# Fitting a minibinder to a DUF2529 protein

How can a small protein grip a surface where nonpolar side chains, charged groups and exposed backbone lie side by side? Covering nonpolar surface is generally favorable, but a polar group that gives up its water needs a new partner. This site, on a DUF2529 domain-containing protein from Bacillales, poses that problem to a helical binder of 63 residues.

Target sequence: MLKMFSTQLTGLLGRIQNKQEENFEDAARLLAQASAGQGKIYIFGPNEMAAVGMEATSGVEPLQSAAILEPSSPPTFTAADRAMIITRFSSDQNGIEAAEVLRREGVPFISVCTSDEDNEKSLAELADVHIDLFLKKGLLPDETGNRYGYPGPIAALYVYYGLKFTIDEILAEYDQL

Starting binder: SDVEAKKKAVKELLEAYNNTWDPGRKAEIVRRIKEIEASAGDSPAGLNLKRIIRKLLYAFAGV

Structure prediction before any mutation:
């Protein structure tokens, strides 16, 4: 079971990376602007997607300028602030509500989620840059052909690390000034 | 040195770029950074500064 899950997960992570190289670069550039402007990179992920904000603020290698966004109690934003919203699906109402707060305040942000098929007011469409997880269903079949083994936080953290590496490279160039 | 003074000026301009919502102010800042780039000369230090400026302008301003 773990061998099959590992094979499927490796394939998913490869797809996320290979399909979206330009979007990773664009997202990292957007987020890096916060650190160079003494702003914050605000991170919101509902439920299990809160793992990304925890990694970014409390991990062994925290993201420079990262802060947790509480959309129901937002801070006073500055022109230098940037944000990242992570959900399972682009239709997630918590993600959409957070995105609408950021848009009203003029805060540029990225989305990390799987685009479901349905609407123009999805999180992916509201974001300045979108990174797709391509994770509509669990990676493993059960006995009836239903899918389980849904690795949402793993995929989201993979994206986060890719962004962090590029942000750190940009800030290393900025630090040469 | 002259190059070190230019580095400091560019860093302060990039910080100001990221701290304003005003497109007119942003455009003025980009113009000023490009003037510094043009003045950097062709010594090894000047060429390195031009490389850094080009990379950071693309990253932060898309130019």
């Amino acid at each position: 079971m773990l061998k099959m899950f590992s094979t499927q997960l490796t394939g998913l992570l490869g797809r996320i990376q290979n399909k979206q190289e330009e979007n990773f670069e664009d997202a990292a550039r957007l987020l890096a602007q916060a650190s160079a402007g003494q702003g914050k990179i605000y991170i919101f992920g509902p439920n299990e997607m809160a793992a990304v904000g925890m990694e970014a603020t409390s991990g062994v290698e925290p993201l420079q300028s990262a802060a947790i966004l509480e959309p129901s109690s937002p801070p006073t934003f500055t022109a230098a602030d940037r944000a990242m919203i992570i959900t399972r699906f682009s239709s997630d109402q918590n993600g959409i509500e957070a995105a609408e707060v950021l848009r009203r305040e003029g805060v540029p942000f990225i989305s990390v989620c799987t685009s479901d098929e349905d609407n123009e007011k999805s999180l992916a469409e509201l974001a300045d840059v979108h990174i797709d997880l391509f994770l509509k269903k669990g990676l493993l079949p059960d006995e009836t052909g239903n899918r389980y083994g849904y690795p949402g936080p793993i995929a989201a953290l993979y994206v986060y690390y890719g962004l962090k590496f590029t942000i750190d490279e940009i800030l290393a160039e900025y630090d040469q000034l | 040195s002259d190059v070190e003074a230019k580095k400091k000026a560019v860093k302060e301009l990039l910080e100001a770029y990221n701290n304003t919502w005003d497109p007119g102010r942003k455009a003025e800042i980009v113009r000023r950074i490009k003037e510094i780039e043009a003045s950097a000369g062709d010594s090894p230090a000047g060429l390195n500064l031009k490389r850094i400026i080009r990379k950071l302008l693309y990253a932060f301003a898309g130019v």

All structures and binding outcomes here come from a model, not from measurement. Each mutant is made from and compared with the reference, the best design so far. Changes always refer to binder residues.

## 1. K11->E

What does reversing a charge in helix 1 do?

Result: Predicted binding is reduced. K11 lies against target Y174 and L177, whereas E11 keeps only L177. Binder N18 and N19 also lose hydrogen bonds to the target backbone, despite new contacts from binder K7 and E15. The shorter, acidic side chain probably suits this patch less well.

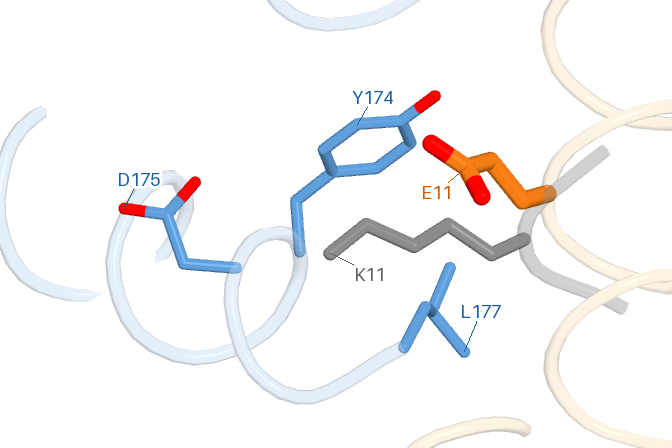
K11->E near target Y174, D175 and L177, with the old side chain gray, the new one orange and target residues blue. In every panel, a dashed line is a polar contact in that particular model; the text follows the consensus of the predictions, so the two can differ.

## 2. I52->Y

How does an aromatic ring fare here in helix 3?

Result: The mutant comes out far behind in the prediction. I52 rests against target Q176 and L177. The mutant cannot be placed reliably, so its contacts are unknown, but tyrosine may be too bulky for this space.

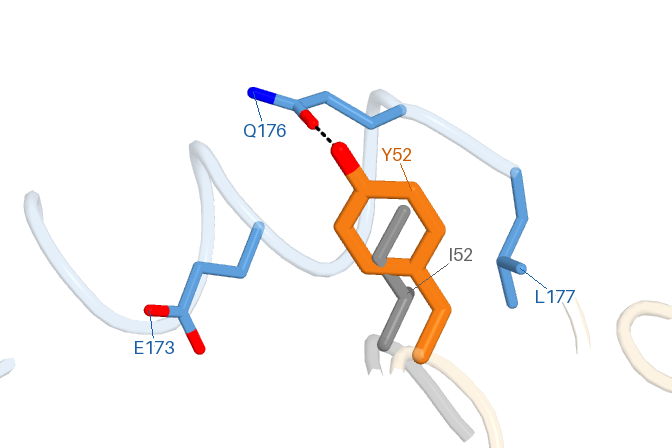
I52->Y near target E173, Q176 and L177.

## 3. E15->L and T20->Y

What follows from leucine in helix 1 and tyrosine in the next loop?

Result: This mutant is expected to be a weaker binder. L15 trades the hydrogen bond from E15 to target Q38 for contact with target G37 and Q38. Position 20 only grazes target A79, before and after. Neither change can be blamed individually.

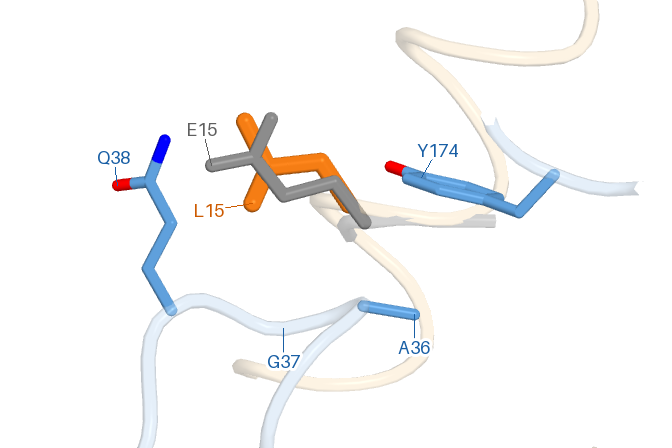
E15->L near target A36, G37 and Q38.

## 4. E15->F

What about phenylalanine at position 15, on its own?

Result: The change is predicted to stabilize the complex, and the mutant becomes the reference. F15 gives up the hydrogen bond to target Q38 and lies over target G37 and Q38. Glycine leaves backbone exposed, which a broad, flat ring may cover particularly well.

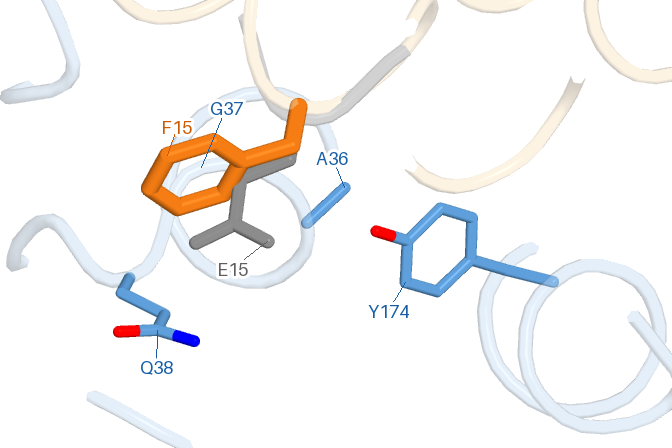
E15->F near target A36, G37 and Q38.

## 5. W21->R and P23->E

What happens with new charges in the loop and helix 2?

Result: Predicted binding is improved, and both changes enter the reference. W21 sits against target T78 and A79; R21 instead touches target G106 and hydrogen-bonds to the backbone of target E105 and G106. Position 23 has no lasting target contact in either form. Arginine suits backbone carbonyls, but the credit cannot be divided.

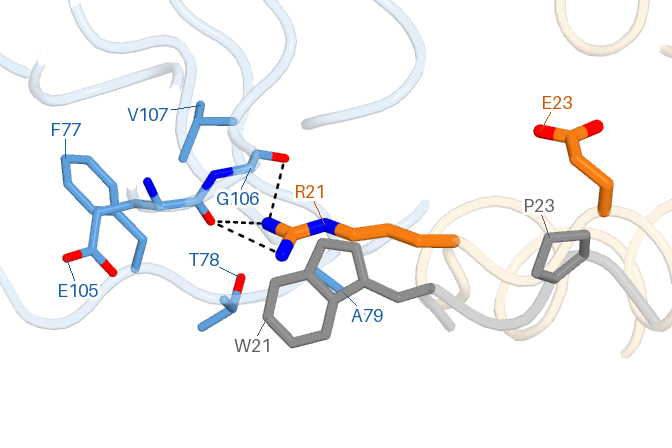
W21->R and P23->E, with target T78, A79, E105 and G106.

## 6. K7->D and K11->H

How does helix 1 respond to replacing these lysines?

Result: The pair is predicted to destabilize the complex greatly. In the reference, both lysines touch target L177, and K11 also meets target Y174. The model finds no trustworthy arrangement for the mutant. Losing their long carbon chains or positive charges could matter, though neither change is tested alone.

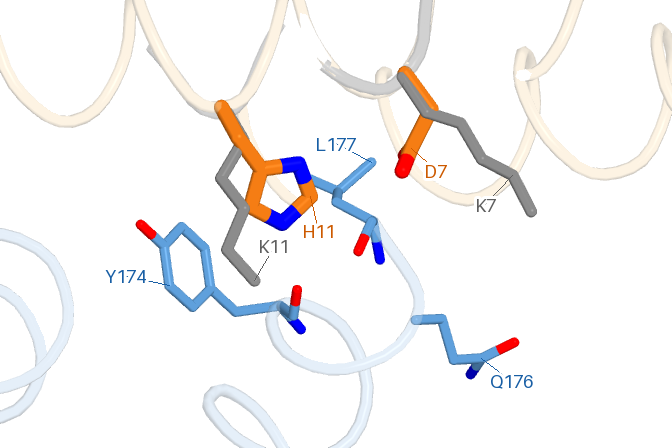
K7->D and K11->H laid onto the reference pose, near target Y174, Q176 and L177.

## 7. K11->R

How does arginine compare with lysine at position 11?

Result: Predicted binding is essentially unchanged, so K11 stays. R11 keeps the contacts with target Y174 and L177 and adds a hydrogen bond to the Y174 backbone, without evident benefit. Either long, basic side chain seems to serve.

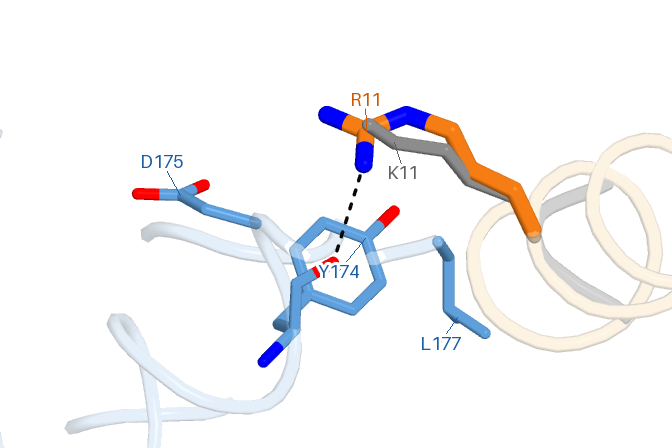
K11->R near target Y174, D175 and L177.

## 8. N19->I

What does a branched, nonpolar residue do late in helix 1?

Result: The mutant is predicted to bind much worse. N19 hydrogen-bonds to the backbone of target G37. Isoleucine's side chain cannot, and it leans on target A80 instead, apparently a poor exchange.

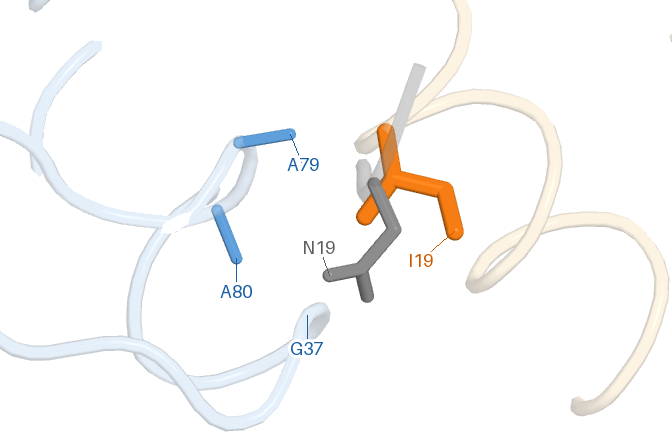
N19->I near target G37, A79 and A80.

## 9. F15->A

What happens when position 15 shrinks to alanine?

Result: The mutant falls behind in the prediction. Where F15 covers target G37 and Q38, A15 merely brushes target A36 and G37. Binder N18 gains a hydrogen bond to the backbone of target Q33, but this apparently cannot replace the ring's coverage.

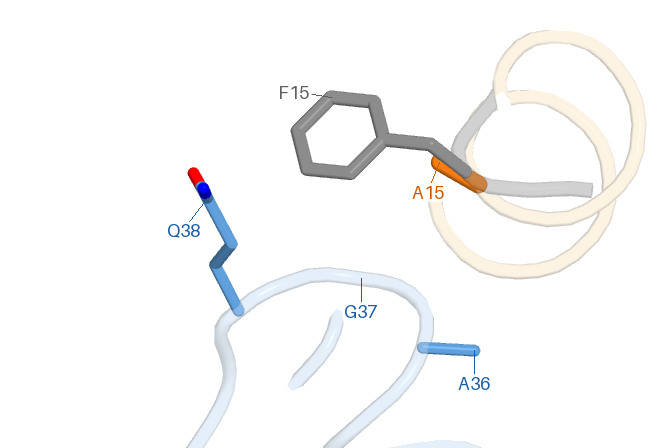
F15->A near target A36, G37 and Q38.

## 10. N18->L

How does leucine compare with asparagine at position 18 in helix 1?

Result: A stronger binder is expected, and L18 joins the reference. N18 touches target Q33, while L18 also reaches target A36 and G37, plausibly burying more nonpolar surface. Elsewhere, the backbone of binder A59 gains a hydrogen bond to target Q33, and binder R21 meets target A79 but loses its bond to target G106.

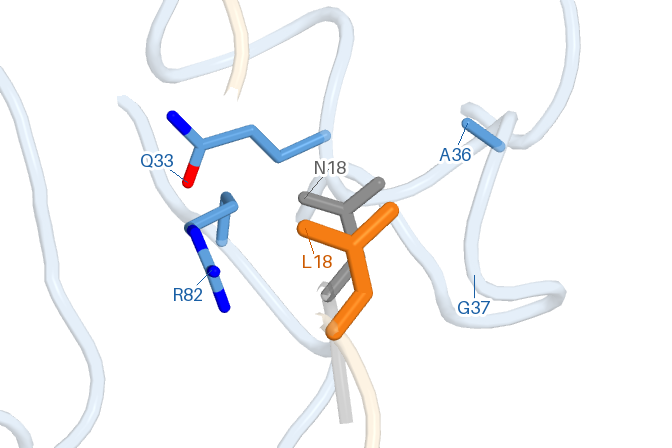
N18->L near target Q33, A36 and G37.

## 11. R51->D and I52->L

What do a charge reversal and an isomer swap do in helix 3?

Result: The mutant comes out about level in the prediction and is not kept. D51 loses the salt bridge from R51 to target E173, and binder K55 also loses contact with that glutamate. L52 keeps target Q176 and L177 and adds E173. The bridge may be dispensable, or leucine may offset its loss.

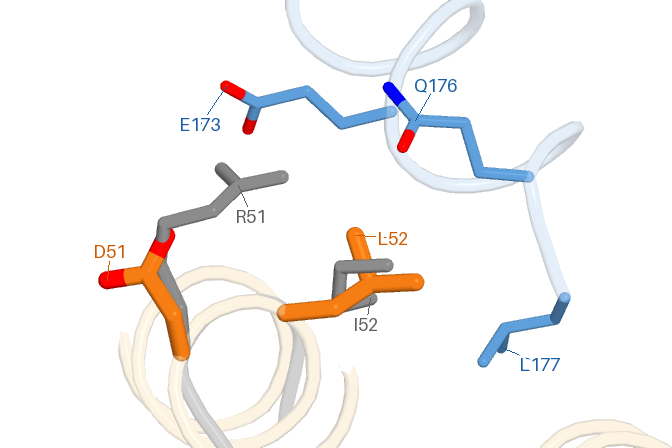
R51->D and I52->L near target E173, Q176 and L177.

## 12. K11->R

How does arginine at position 11 fare with L18 present?

Result: Predicted binding again stays about the same, and K11 remains. R11 touches target Y174 and L177 as lysine does, this time without the extra hydrogen bond. That shared contact probably matters more than the choice of basic group.

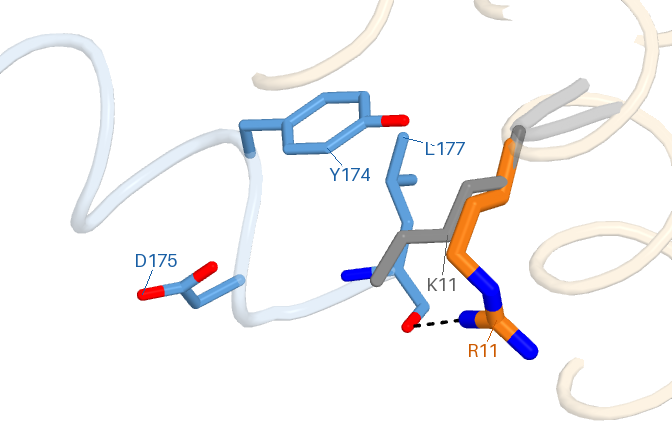
K11->R near target Y174, D175 and L177.

## 13. R21->W

What if the loop's tryptophan returns while E23 stays?

Result: The mutant is predicted to bind about equally well, so R21 is retained. W21 gives up the hydrogen bond to the backbone of target E105 but touches target T78, A79 and G106. Binder L18 gains a backbone hydrogen bond with target A80. Arginine has no clear advantage here, which cautions against crediting it alone for mutant 5.

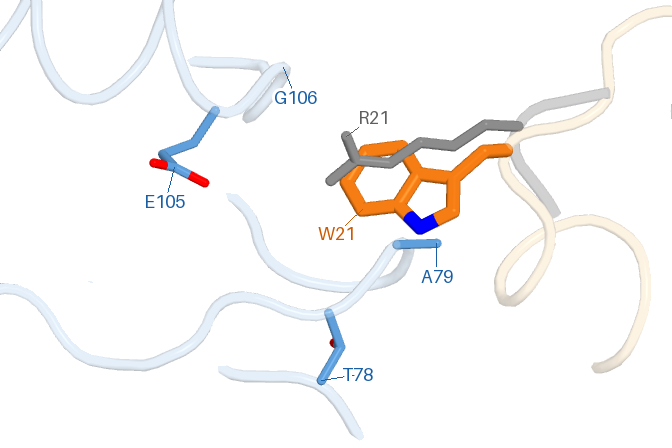
R21->W near target T78, A79, E105 and G106.

## 14. L18->T and N19->V

How do neighboring beta-branched residues fare in helix 1?

Result: Together they are predicted to destabilize the complex. T18 loses target A36, although its backbone hydrogen-bonds to target R82. V19 exchanges the bond to target G37 for contact with target A79 and A80. Binder R21 also shifts close to the like-charged target R82. Either change could be responsible.

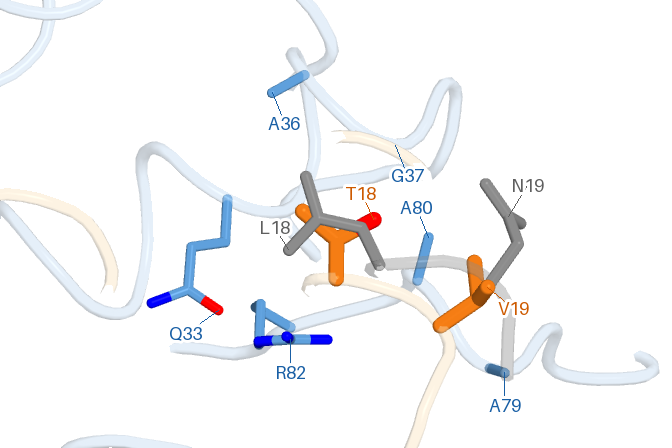
L18->T and N19->V near target A36, G37, A79, A80 and R82.

## 15. N19->A

What does a small side chain do at position 19?

Result: Predicted binding is reduced. A19 only skims target A79 and makes no hydrogen bond to target G37. Isoleucine, valine and alanine all forfeit that bond, which suggests it is a common cost regardless of size.

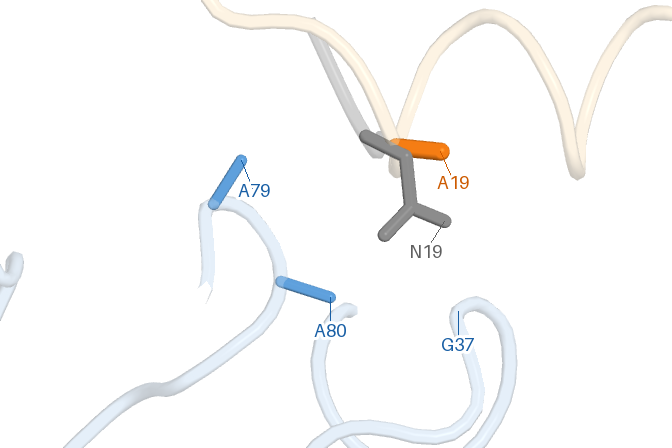
N19->A near target G37, A79 and A80.

## 16. L14->A

What follows from trimming this leucine in helix 1?

Result: The mutant is expected to be a weaker binder. L14 presses against target Y174, which A14 scarcely reaches. Binder L56 and F60 also lose target E173 and I170, respectively, so L14 may support the neighboring nonpolar contacts as well.

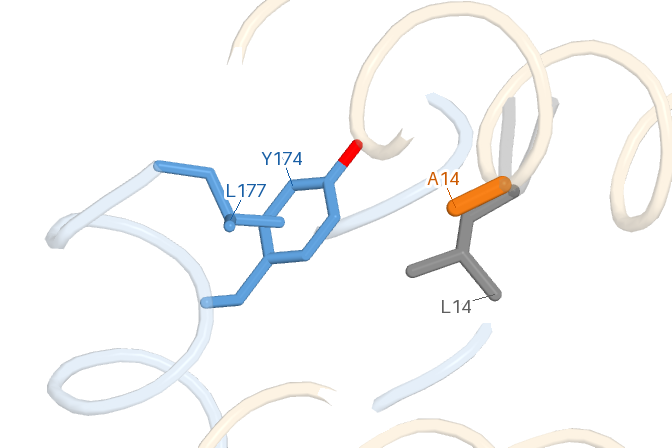
L14->A near target Y174 and L177.

## 17. V10->L and L18->Q

How does helix 1 take a larger residue at 10 and a polar one at 18?

Result: Predicted binding is sharply reduced. L10 still touches target L177, but binder I52 no longer does. Q18 keeps target Q33, A36 and G37 and adds hydrogen bonds with target A80 and R82. Crowding at 10 or burying an amide at 18 might be costly, but the contacts do not explain so large a drop.

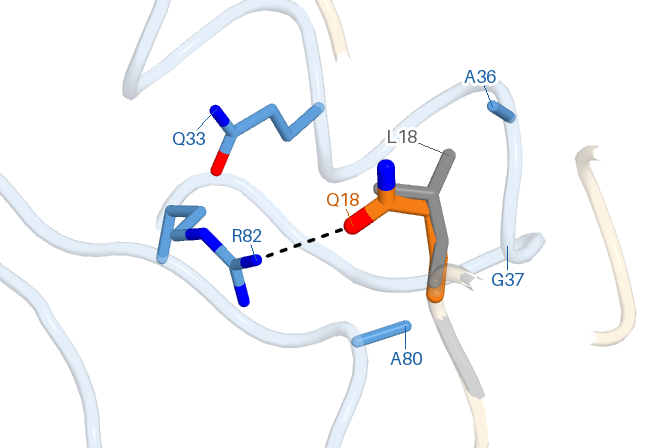
L18->Q near target Q33, A36, G37, A80 and R82.

## 18. Y58->R

What does a positive charge do late in helix 3?

Result: Predicted binding is about unchanged, and Y58 stays. Both side chains lie against target R29. R58 brings like charges together at no evident cost, perhaps because water screens them.

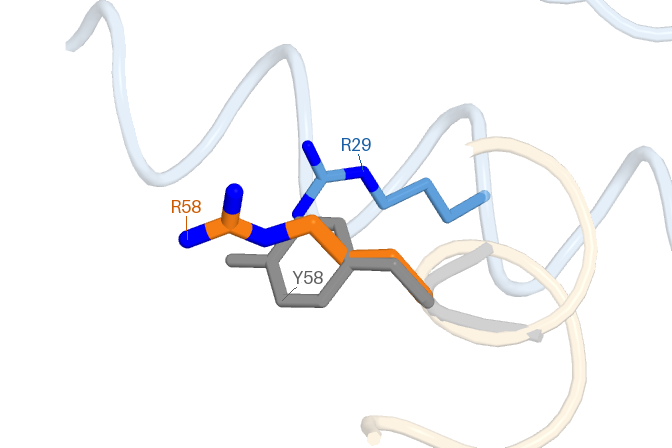
Y58->R beside target R29.

## What this target wants

The best design overall is mutant 10, carrying E15->F, N18->L, W21->R and P23->E. It is predicted to bind far better than the start, and its interface is modelled with confidence.

Final binder: SDVEAKKKAVKELLFAYLNTRDEGRKAEIVRRIKEIEASAGDSPAGLNLKRIIRKLLYAFAGV

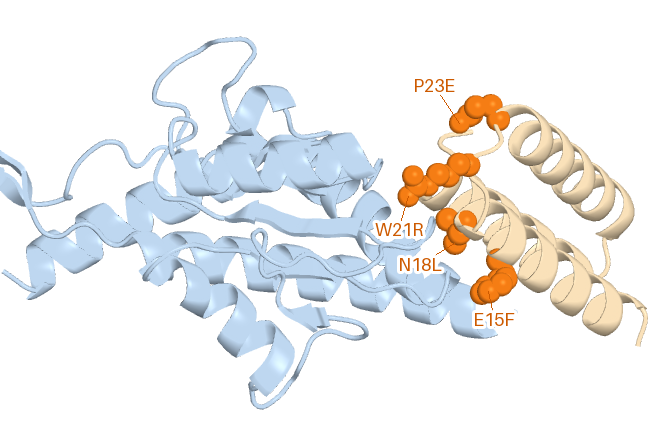
The final complex, with the target pale blue, the binder pale orange and side chains that differ from the start as orange spheres.

The predictions favor broad nonpolar coverage around target A36, G37 and Q38, supplied by a ring at binder position 15 and leucine at 18. Beside these, they favor N19, which hydrogen-bonds to the target G37 backbone.

Around target Y174 and L177, they favor leucine at binder position 14, lysine or arginine at 11, and a moderately sized aliphatic residue at 52. Binder K7, V10, K55, L56, A59 and F60 also line the interface, but none is tested alone. Binder positions 21 and 58 appear more tolerant, each accepting an aromatic residue or arginine.

The predictions disfavor glutamate at binder position 11, alanine at 14 or 15, nonpolar replacements at 19 and tyrosine at 52. Extra hydrogen bonds do not by themselves guarantee better predicted binding.